The target is a type II toxin-antitoxin system RelE/ParE family toxin from Halomicrobium.

Target sequence: MGEIEAVENVEEWVLRDLKSSSFSDEEREDAVEGIEKVEKDLVTWGRPILKVLTIVEHTGDKTVYRYRDDPLRLFFIRKGETMYCIGVGKRKTTYDRDLDQFSDRADNHPP

Starting nanobody: QVQLQESGGGLVQAGGSLRLSCAASGNKFRILYMGWYRQAPGKEREFVAAIIGEELTWYADSVKGRFTISRDNAKNTVYLQMNSLKPEDTAVYYCASGFRRYWGQGTQVTVSS

Predicted structure:
Amino acid sequence: MGEIEAVENVEEWVLRDLKSSSFSDEEREDAVEGIEKVEKDLVTWGRPILKVLTIVEHTGDKTVYRYRDDPLRLFFIRKGETMYCIGVGKRKTTYDRDLDQFSDRADNHPP
Amino acid sequence: QVQLQESGGGLVQAGGSLRLSCAASGNKFRILYMGWYRQAPGKEREFVAAIIGEELTWYADSVKGRFTISRDNAKNTVYLQMNSLKPEDTAVYYCASGFRRYWGQGTQVTVSS
């Protein structure tokens, strides 16, 4: 029994992230493939959200979820039965600034 | 709802060239991402090349230096120029958009030795 009926993408935000020179070509395609994997797990296979994603922040009325595929992180928010991919980042040793960025995006995603 | 149609496949000898096209229709917005993938018999579909906008491209290591992805925004079409073809490039080539959500029907490329 799956909680999520669809995965959608804020494509402009995801593509803006992927333009960063910090991503290798392989990492860019890994990110694109990762979005598909999350959709398959949540929608096709109906896996529970917390078996696939980790909650990393609560902001406003939204919860920010993370998919980890080292060194990549994909970030999502849930609206009803739809999960939205809102960005992609990489793990950094001085990190938490990416989380603040994606929390800000979650707050700015239209209702 | 995006419809994708590949063309340009065929039979070519090793060392030769082909140019594939992927025409997109049914979209209200400019296509931002387009990717080329391929699937050889008995293998999983694999990434070949991608383009964002008009300027950023990336490639699988196996095709770097030999293949070039480009686009013509006036025709809503993306191209894959394949040079120095090898028998291991033999596959059905697919274009995709919406990342890996929308797919064309595929076009066969066969490289003979």

All structures and outcomes here are computed predictions, and none has been measured.

## Step 1: CDR1 and CDR3

In p.Leu32Lys + p.Arg100Leu, the binder's CDR1 leucine starts against target Glu11 and Leu15. Its CDR3 arginine forms salt bridges with target Glu29 and Glu36 and lies along Val32, Glu33 and Glu36. The pair ranks better and is carried forward. Lys32 and Leu100 keep the same packing partners. The arginine's bridges go, but binder Arg45 now pairs with Glu36, and binder Ile52 reaches target Leu18. Lysine may suit the acidic Glu11, and leucine the nonpolar Val32.

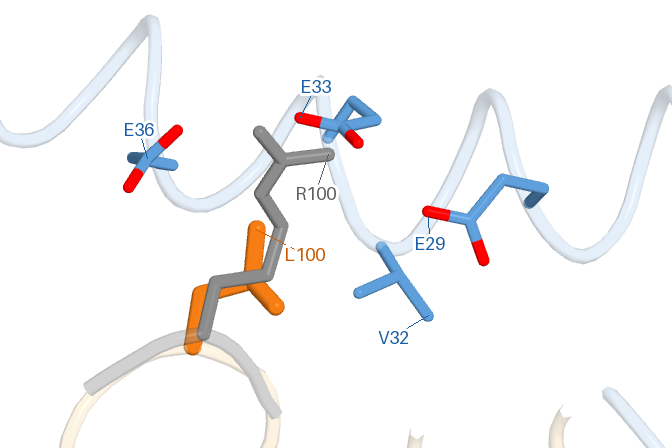
p.Arg100Leu, old side chain gray and new orange, with target Glu29, Val32, Glu33 and Glu36 in blue. In every panel, a dashed line is a polar contact in that particular model; the text goes by what most predictions agree on, which may be fewer bonds.

## Step 2: CDR2 and CDR3

Next is p.Ile52Met + p.Arg101Trp. Ile52 in CDR2 touches target Leu15, Leu18 and Lys19, while Arg101 hydrogen-bonds to the target's Val7 backbone and pairs with Glu8. The variant ranks far worse. Met52 shifts to target Glu11, Val14 and Leu15, and Trp101 meets Val7, Glu36 and Glu39 without either polar link. Binder Lys32 and Phe99 also lose Leu15, so both lost charge and disturbed packing may contribute.

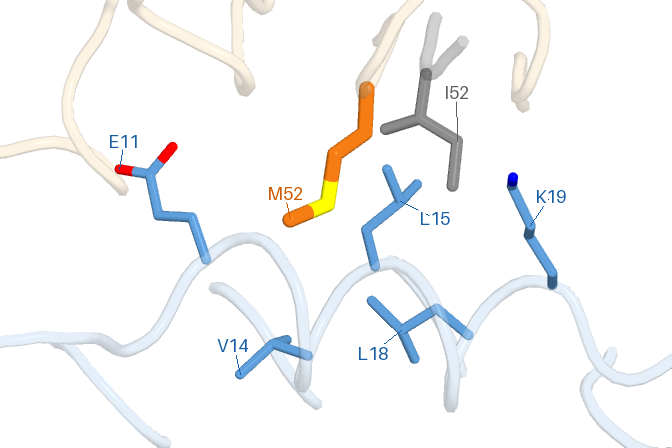
p.Ile52Met with target Glu11, Val14, Leu15, Leu18 and Lys19.

## Step 3: CDR1 and CDR3

With p.Tyr33Gly + p.Gly98His, the binder changes a CDR1 tyrosine resting on target Val32 and a CDR3 glycine grazing Asn9 and Glu11. It comes out far behind in the prediction and cannot be placed reliably. Removing the ring may leave a gap, and histidine may crowd the loop.

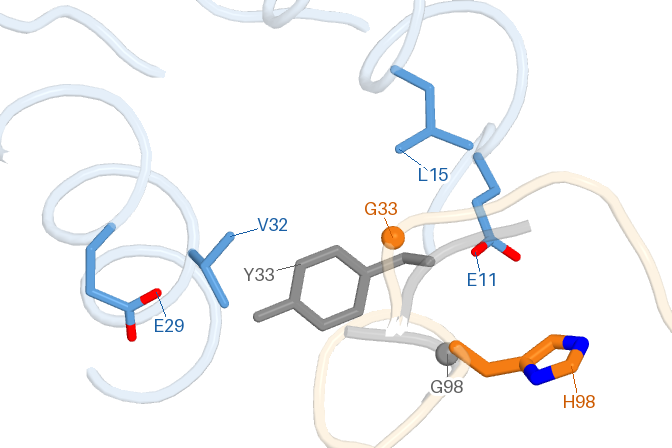
p.Tyr33Gly + p.Gly98His overlaid on the earlier pose, with target Glu11, Leu15, Glu29 and Val32.

## Step 4: CDR3

Before p.Phe99Leu + p.Arg101Tyr, the phenylalanine sits among target Asn9, Glu11, Val14, Leu15, Val32 and Ile35, and the arginine holds Val7 and Glu8. The pair is predicted to be very damaging. No dependable complex emerges, perhaps because a hydrophobic anchor shrinks just as the neighbouring positive charge disappears.

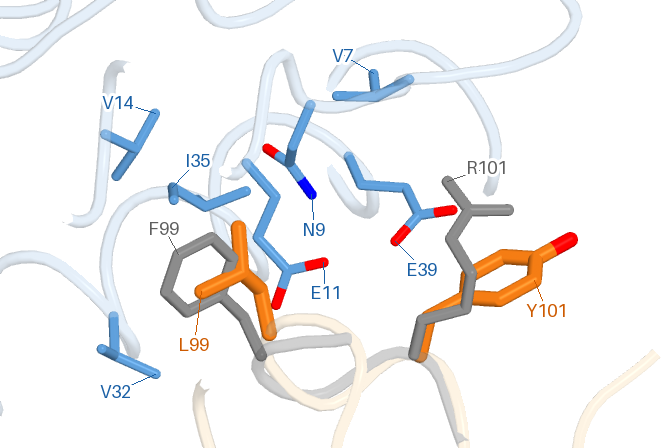
p.Phe99Leu + p.Arg101Tyr on the earlier pose, with target residues including Val7, Val14, Ile35 and Glu39.

## Step 5: CDR3

The substitutions p.Gly98Lys + p.Arg101Leu replace the glycine near target Asn9 and Glu11 and the arginine linked to Val7 and Glu8. The design ranks far worse, and its placement is uncertain. A charge at binder position 98 may be unable to stand in for one at 101, or the loop may need glycine's flexibility.

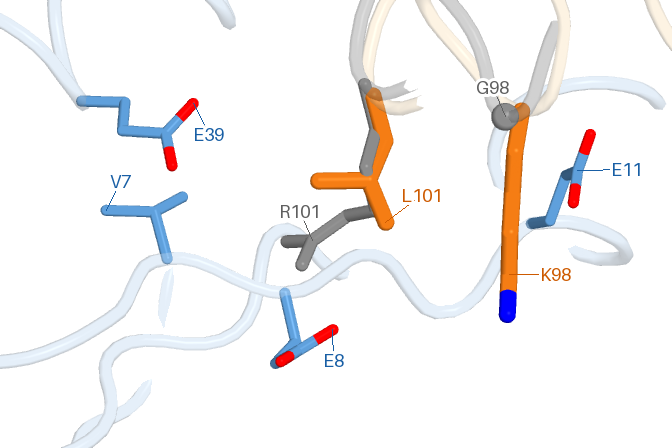
p.Gly98Lys + p.Arg101Leu on the earlier pose, with target Val7, Glu8, Glu11 and Glu39.

## Step 6: CDR2 and CDR3

In p.Ile52Phe + p.Leu100Tyr, rings replace the isoleucine touching target Leu15, Leu18 and Lys19 and the leucine touching Val32, Glu33 and Glu36. The prediction puts this far behind, without a trustworthy arrangement. Either ring could be too bulky against the target's helices.

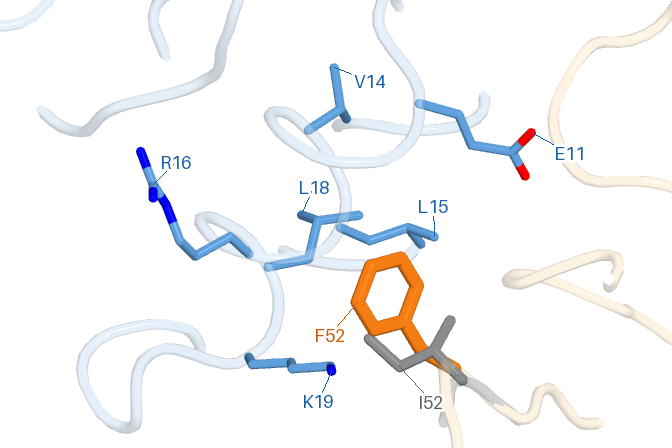
p.Ile52Phe on the earlier pose, with target residues including Leu15, Leu18 and Lys19.

## Step 7: CDR2 and CDR3

The pair p.Leu56Met + p.Gly98Ile alters a CDR2 leucine lying against target Lys19 and Arg28 and the glycine beside Asn9 and Glu11. It ranks far worse, leaving no reliable contacts to inspect. Every replacement of binder Gly98 fares badly, which suggests limited room, although each comes with another substitution.

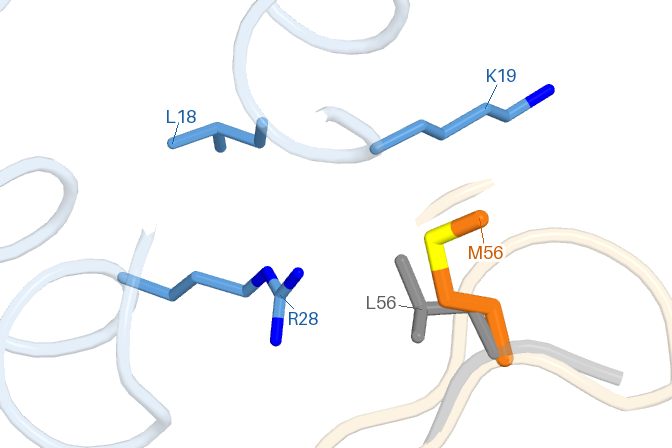
p.Leu56Met on the earlier pose, with target Leu18, Lys19 and Arg28.

## Step 8: CDR2 and CDR3

With p.Leu56Phe + p.Arg101Lys, the changes fall on the leucine against target Lys19 and Arg28 and the arginine holding Val7 and Glu8. The pair is predicted to be advantageous and joins the step 1 substitutions in the best design so far. Phe56 keeps both neighbours, while Lys101 retains the Val7 backbone bond and bridges to target Glu39 instead of Glu8. Binder Tyr33 gains target Leu15, and binder Ile52 loses Leu18. The ring may offer the long basic side chains a broader surface, while lysine preserves a useful charge.

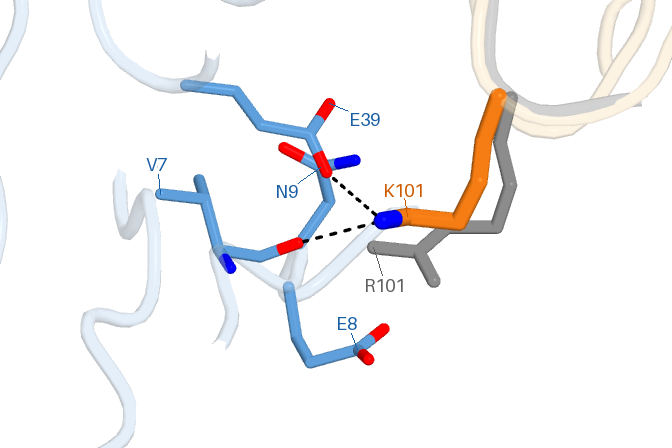
p.Arg101Lys with target Val7, Glu8, Asn9 and Glu39.

## Step 9: CDR2 and CDR3

Before p.Trp58Tyr + p.Lys101Arg, the CDR2 tryptophan rests on target Asp25 and Arg28, and the lysine links Val7 and Glu39. The variant ranks far worse and has no dependable placement. Since arginine serves in earlier leading designs, the smaller ring is the likelier cause, though it is not tested alone.

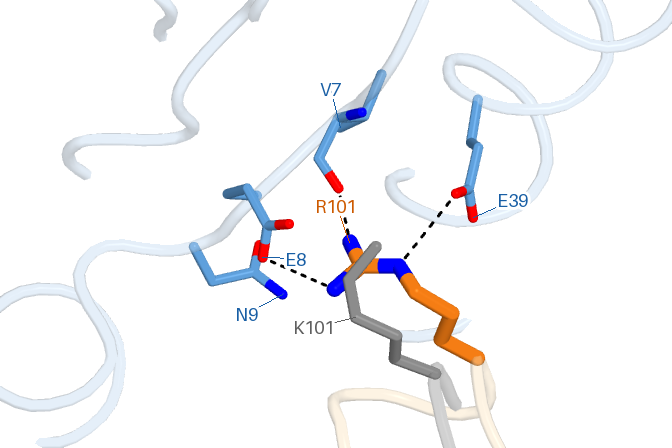
p.Lys101Arg with target Val7, Glu8, Asn9 and Glu39.

## Step 10: CDR2

In p.Phe56Leu + p.Trp58Glu, both original rings touch target Arg28, with the first also meeting Lys19 and the second Asp25. The change is predicted to be severely damaging, and the complex is unresolved. Aromatic surface is lost, and the new glutamate may be repelled by Asp25.

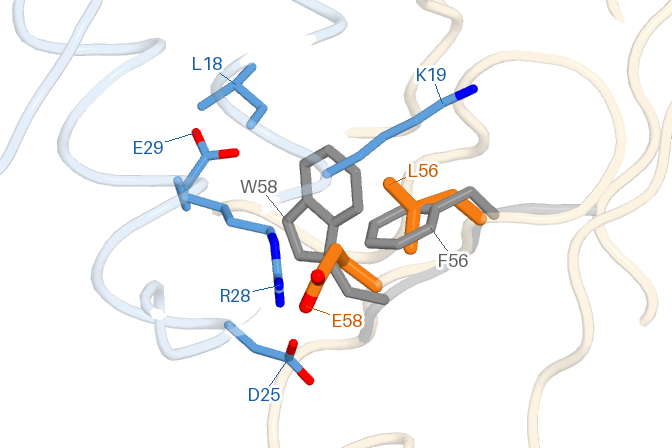
p.Phe56Leu + p.Trp58Glu on the earlier pose, with target Leu18, Lys19, Asp25, Arg28 and Glu29.

## Step 11: CDR3

Here p.Phe99Leu + p.Lys101Arg changes the ring nestled among target Asn9, Glu11, Val14, Leu15, Leu18, Val32 and Ile35, and the lysine linking Val7 and Glu39. The pair is predicted to be tolerated, ranking about the same, and is not carried forward. Leu99 retains only Asn9, Val14 and Leu15, Arg101 pairs with target Glu8, and binder Lys32 loses Leu15. The thinner contacts do not explain the even result. Compared with step 4, the charge at 101 or the presence of Phe56 may make leucine acceptable.

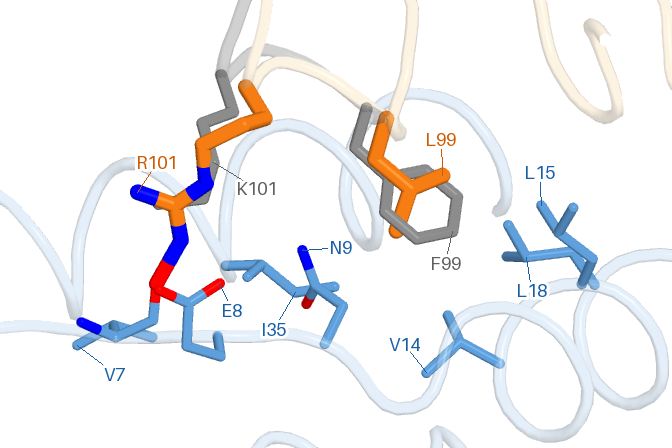
p.Phe99Leu + p.Lys101Arg with target residues including Glu8, Asn9, Val14 and Leu15.

## Step 12: CDR3

The substitutions p.Leu100Glu + p.Lys101Arg affect the leucine along target Val32, Glu33 and Glu36 and the lysine at Val7 and Glu39. The design comes out far behind in the prediction, with no reliable fit. Repulsion between the new glutamate and this acidic helix is a plausible reason.

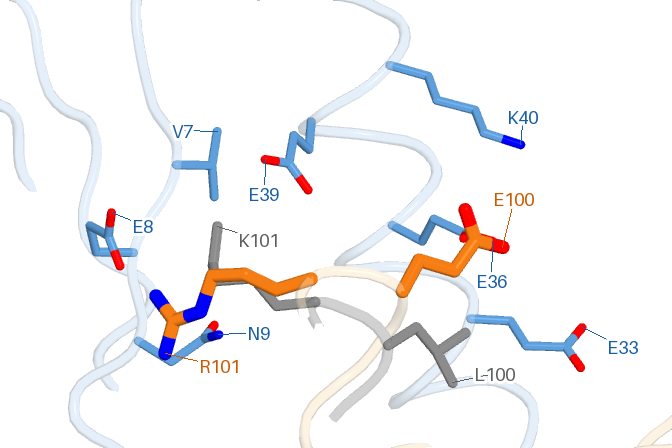
p.Leu100Glu + p.Lys101Arg on the earlier pose, with target residues including Glu8, Glu33, Glu36 and Glu39.

## Step 13: CDR2

In p.Trp58Phe + p.Tyr59Trp, the outgoing tryptophan covers target Asp25 and Arg28, while the tyrosine only brushes Asp25. The variant ranks far worse. Phe58 keeps both partners and adds target Glu29, Trp59 stays peripheral, and binder Phe99 loses target Leu18. These modest changes do not account for so large a drop.

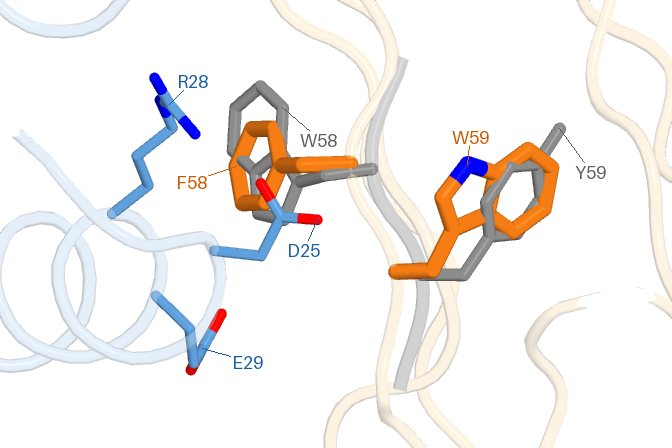
p.Trp58Phe + p.Tyr59Trp with target Asp25, Arg28 and Glu29.

## Step 14: CDR1 and CDR3

Before p.Lys32Leu + p.Leu100Ile, the lysine touches target Leu15, and the leucine spans Val32, Glu33 and Glu36. The pair is predicted to be very damaging. Leu32 meets target Glu11, Glu12 and Leu15, and binder Tyr33 gains a backbone hydrogen bond to Glu11. However, Ile100 loses Glu33 and binder Phe99 loses target Leu18. Removing a positive charge near glutamates may hurt, as may isoleucine's different branching.

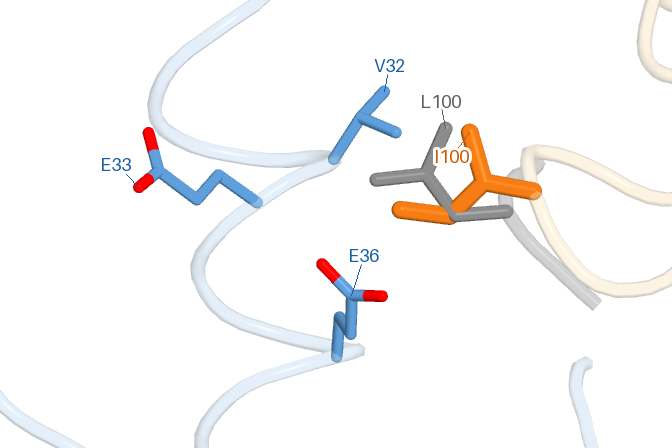
p.Leu100Ile with target Val32, Glu33 and Glu36.

## Step 15: CDR1 and CDR3

With p.Lys32Arg + p.Leu100Ile, the same lysine at target Leu15 and leucine along Val32, Glu33 and Glu36 are replaced. The design ranks worse. Arg32 only skims target Glu11, Glu12 and Leu15, while Ile100 keeps the leucine's partners. Only binder position 32 differs from step 14, so the milder loss favors arginine over leucine there, probably for its charge.

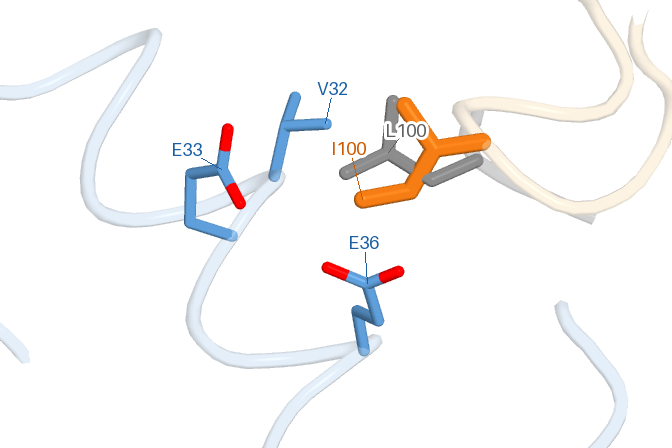
p.Leu100Ile beside target Val32, Glu33 and Glu36.

## Step 16: CDR2 and CDR3

The pair p.Phe56Asp + p.Lys101Asn replaces the ring against target Lys19 and Arg28 and the lysine holding Val7 and Glu39. It falls far behind in the prediction, and its position is unsettled. Aspartate could complement the basic neighbours but offers little packing surface, and asparagine cannot form a salt bridge. Either loss may matter.

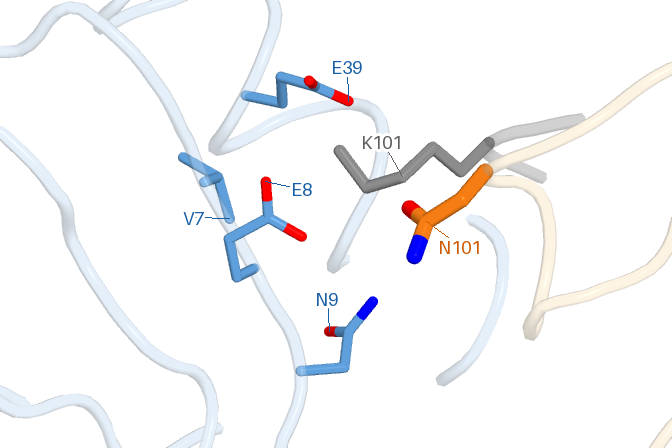
p.Lys101Asn on the earlier pose, with target Val7, Glu8, Asn9 and Glu39.

## Step 17: CDR2

In p.Ile52Arg + p.Phe56Leu, the isoleucine starts against target Leu15 and Lys19, and the phenylalanine against Lys19 and Arg28. The variant ranks far worse, with no credible placement. Leu56 appears in earlier leading designs, so suspicion falls mainly on a long, positive arginine beside Leu15 and Lys19.

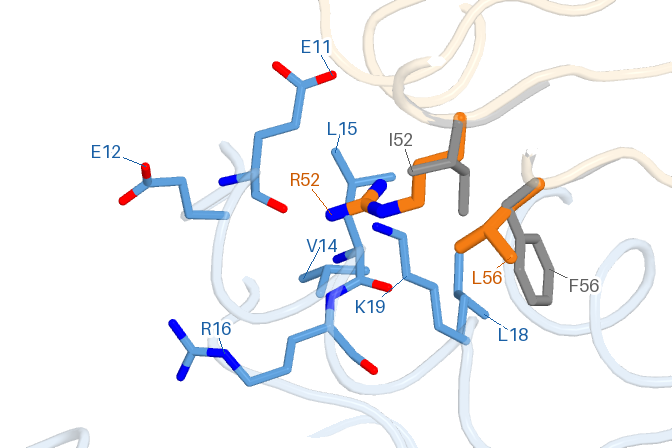
p.Ile52Arg + p.Phe56Leu on the earlier pose, with target residues including Leu15, Arg16, Leu18 and Lys19.

## What the predictions favor

The best design overall comes from step 8. It carries p.Leu32Lys + p.Leu56Phe + p.Arg100Leu + p.Arg101Lys, ranks far better than the start and has a confidently predicted interface.

Final sequence: QVQLQESGGGLVQAGGSLRLSCAASGNKFRIKYMGWYRQAPGKEREFVAAIIGEEFTWYADSVKGRFTISRDNAKNTVYLQMNSLKPEDTAVYYCASGFLKYWGQGTQVTVSS

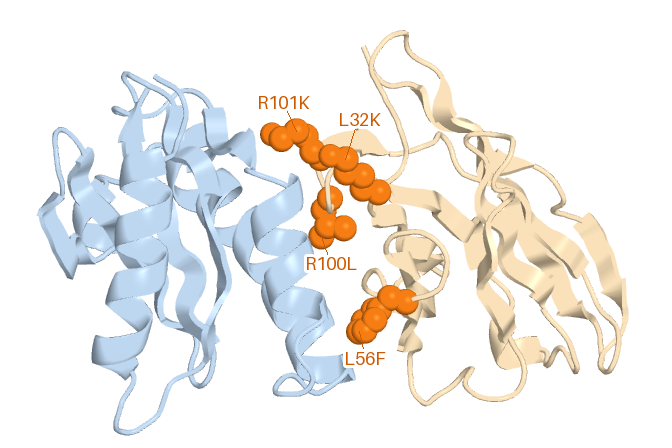
The final complex, target pale blue and binder pale orange, with side chains that differ from the start as orange spheres.

The predictions favor a hydrophobic centre edged with positive charge. Binder Phe99, Tyr33, Ile52 and Leu100 cover the helical surface around target Leu15 and Val32, while binder Phe56 and Trp58 lay rings against target Lys19, Asp25 and Arg28. Binder positions 32 and 101 do best with lysine, the latter reaching target Glu39 and the Val7 backbone. From the framework, Tyr37 and Phe47 meet target Glu29, and Arg45 and Lys64 bridge to target Glu36 and Asp25 respectively.

Because the substitutions all come in pairs, advice on single binder positions is inference. The predictions favor keeping Gly98, Trp58, Ile52 and a positive charge at 101, with leucine at 99 tolerated in one setting. They argue against acidic residues at 56, 58 or 100, rings at 52 or 100, and removing the side chain of Tyr33.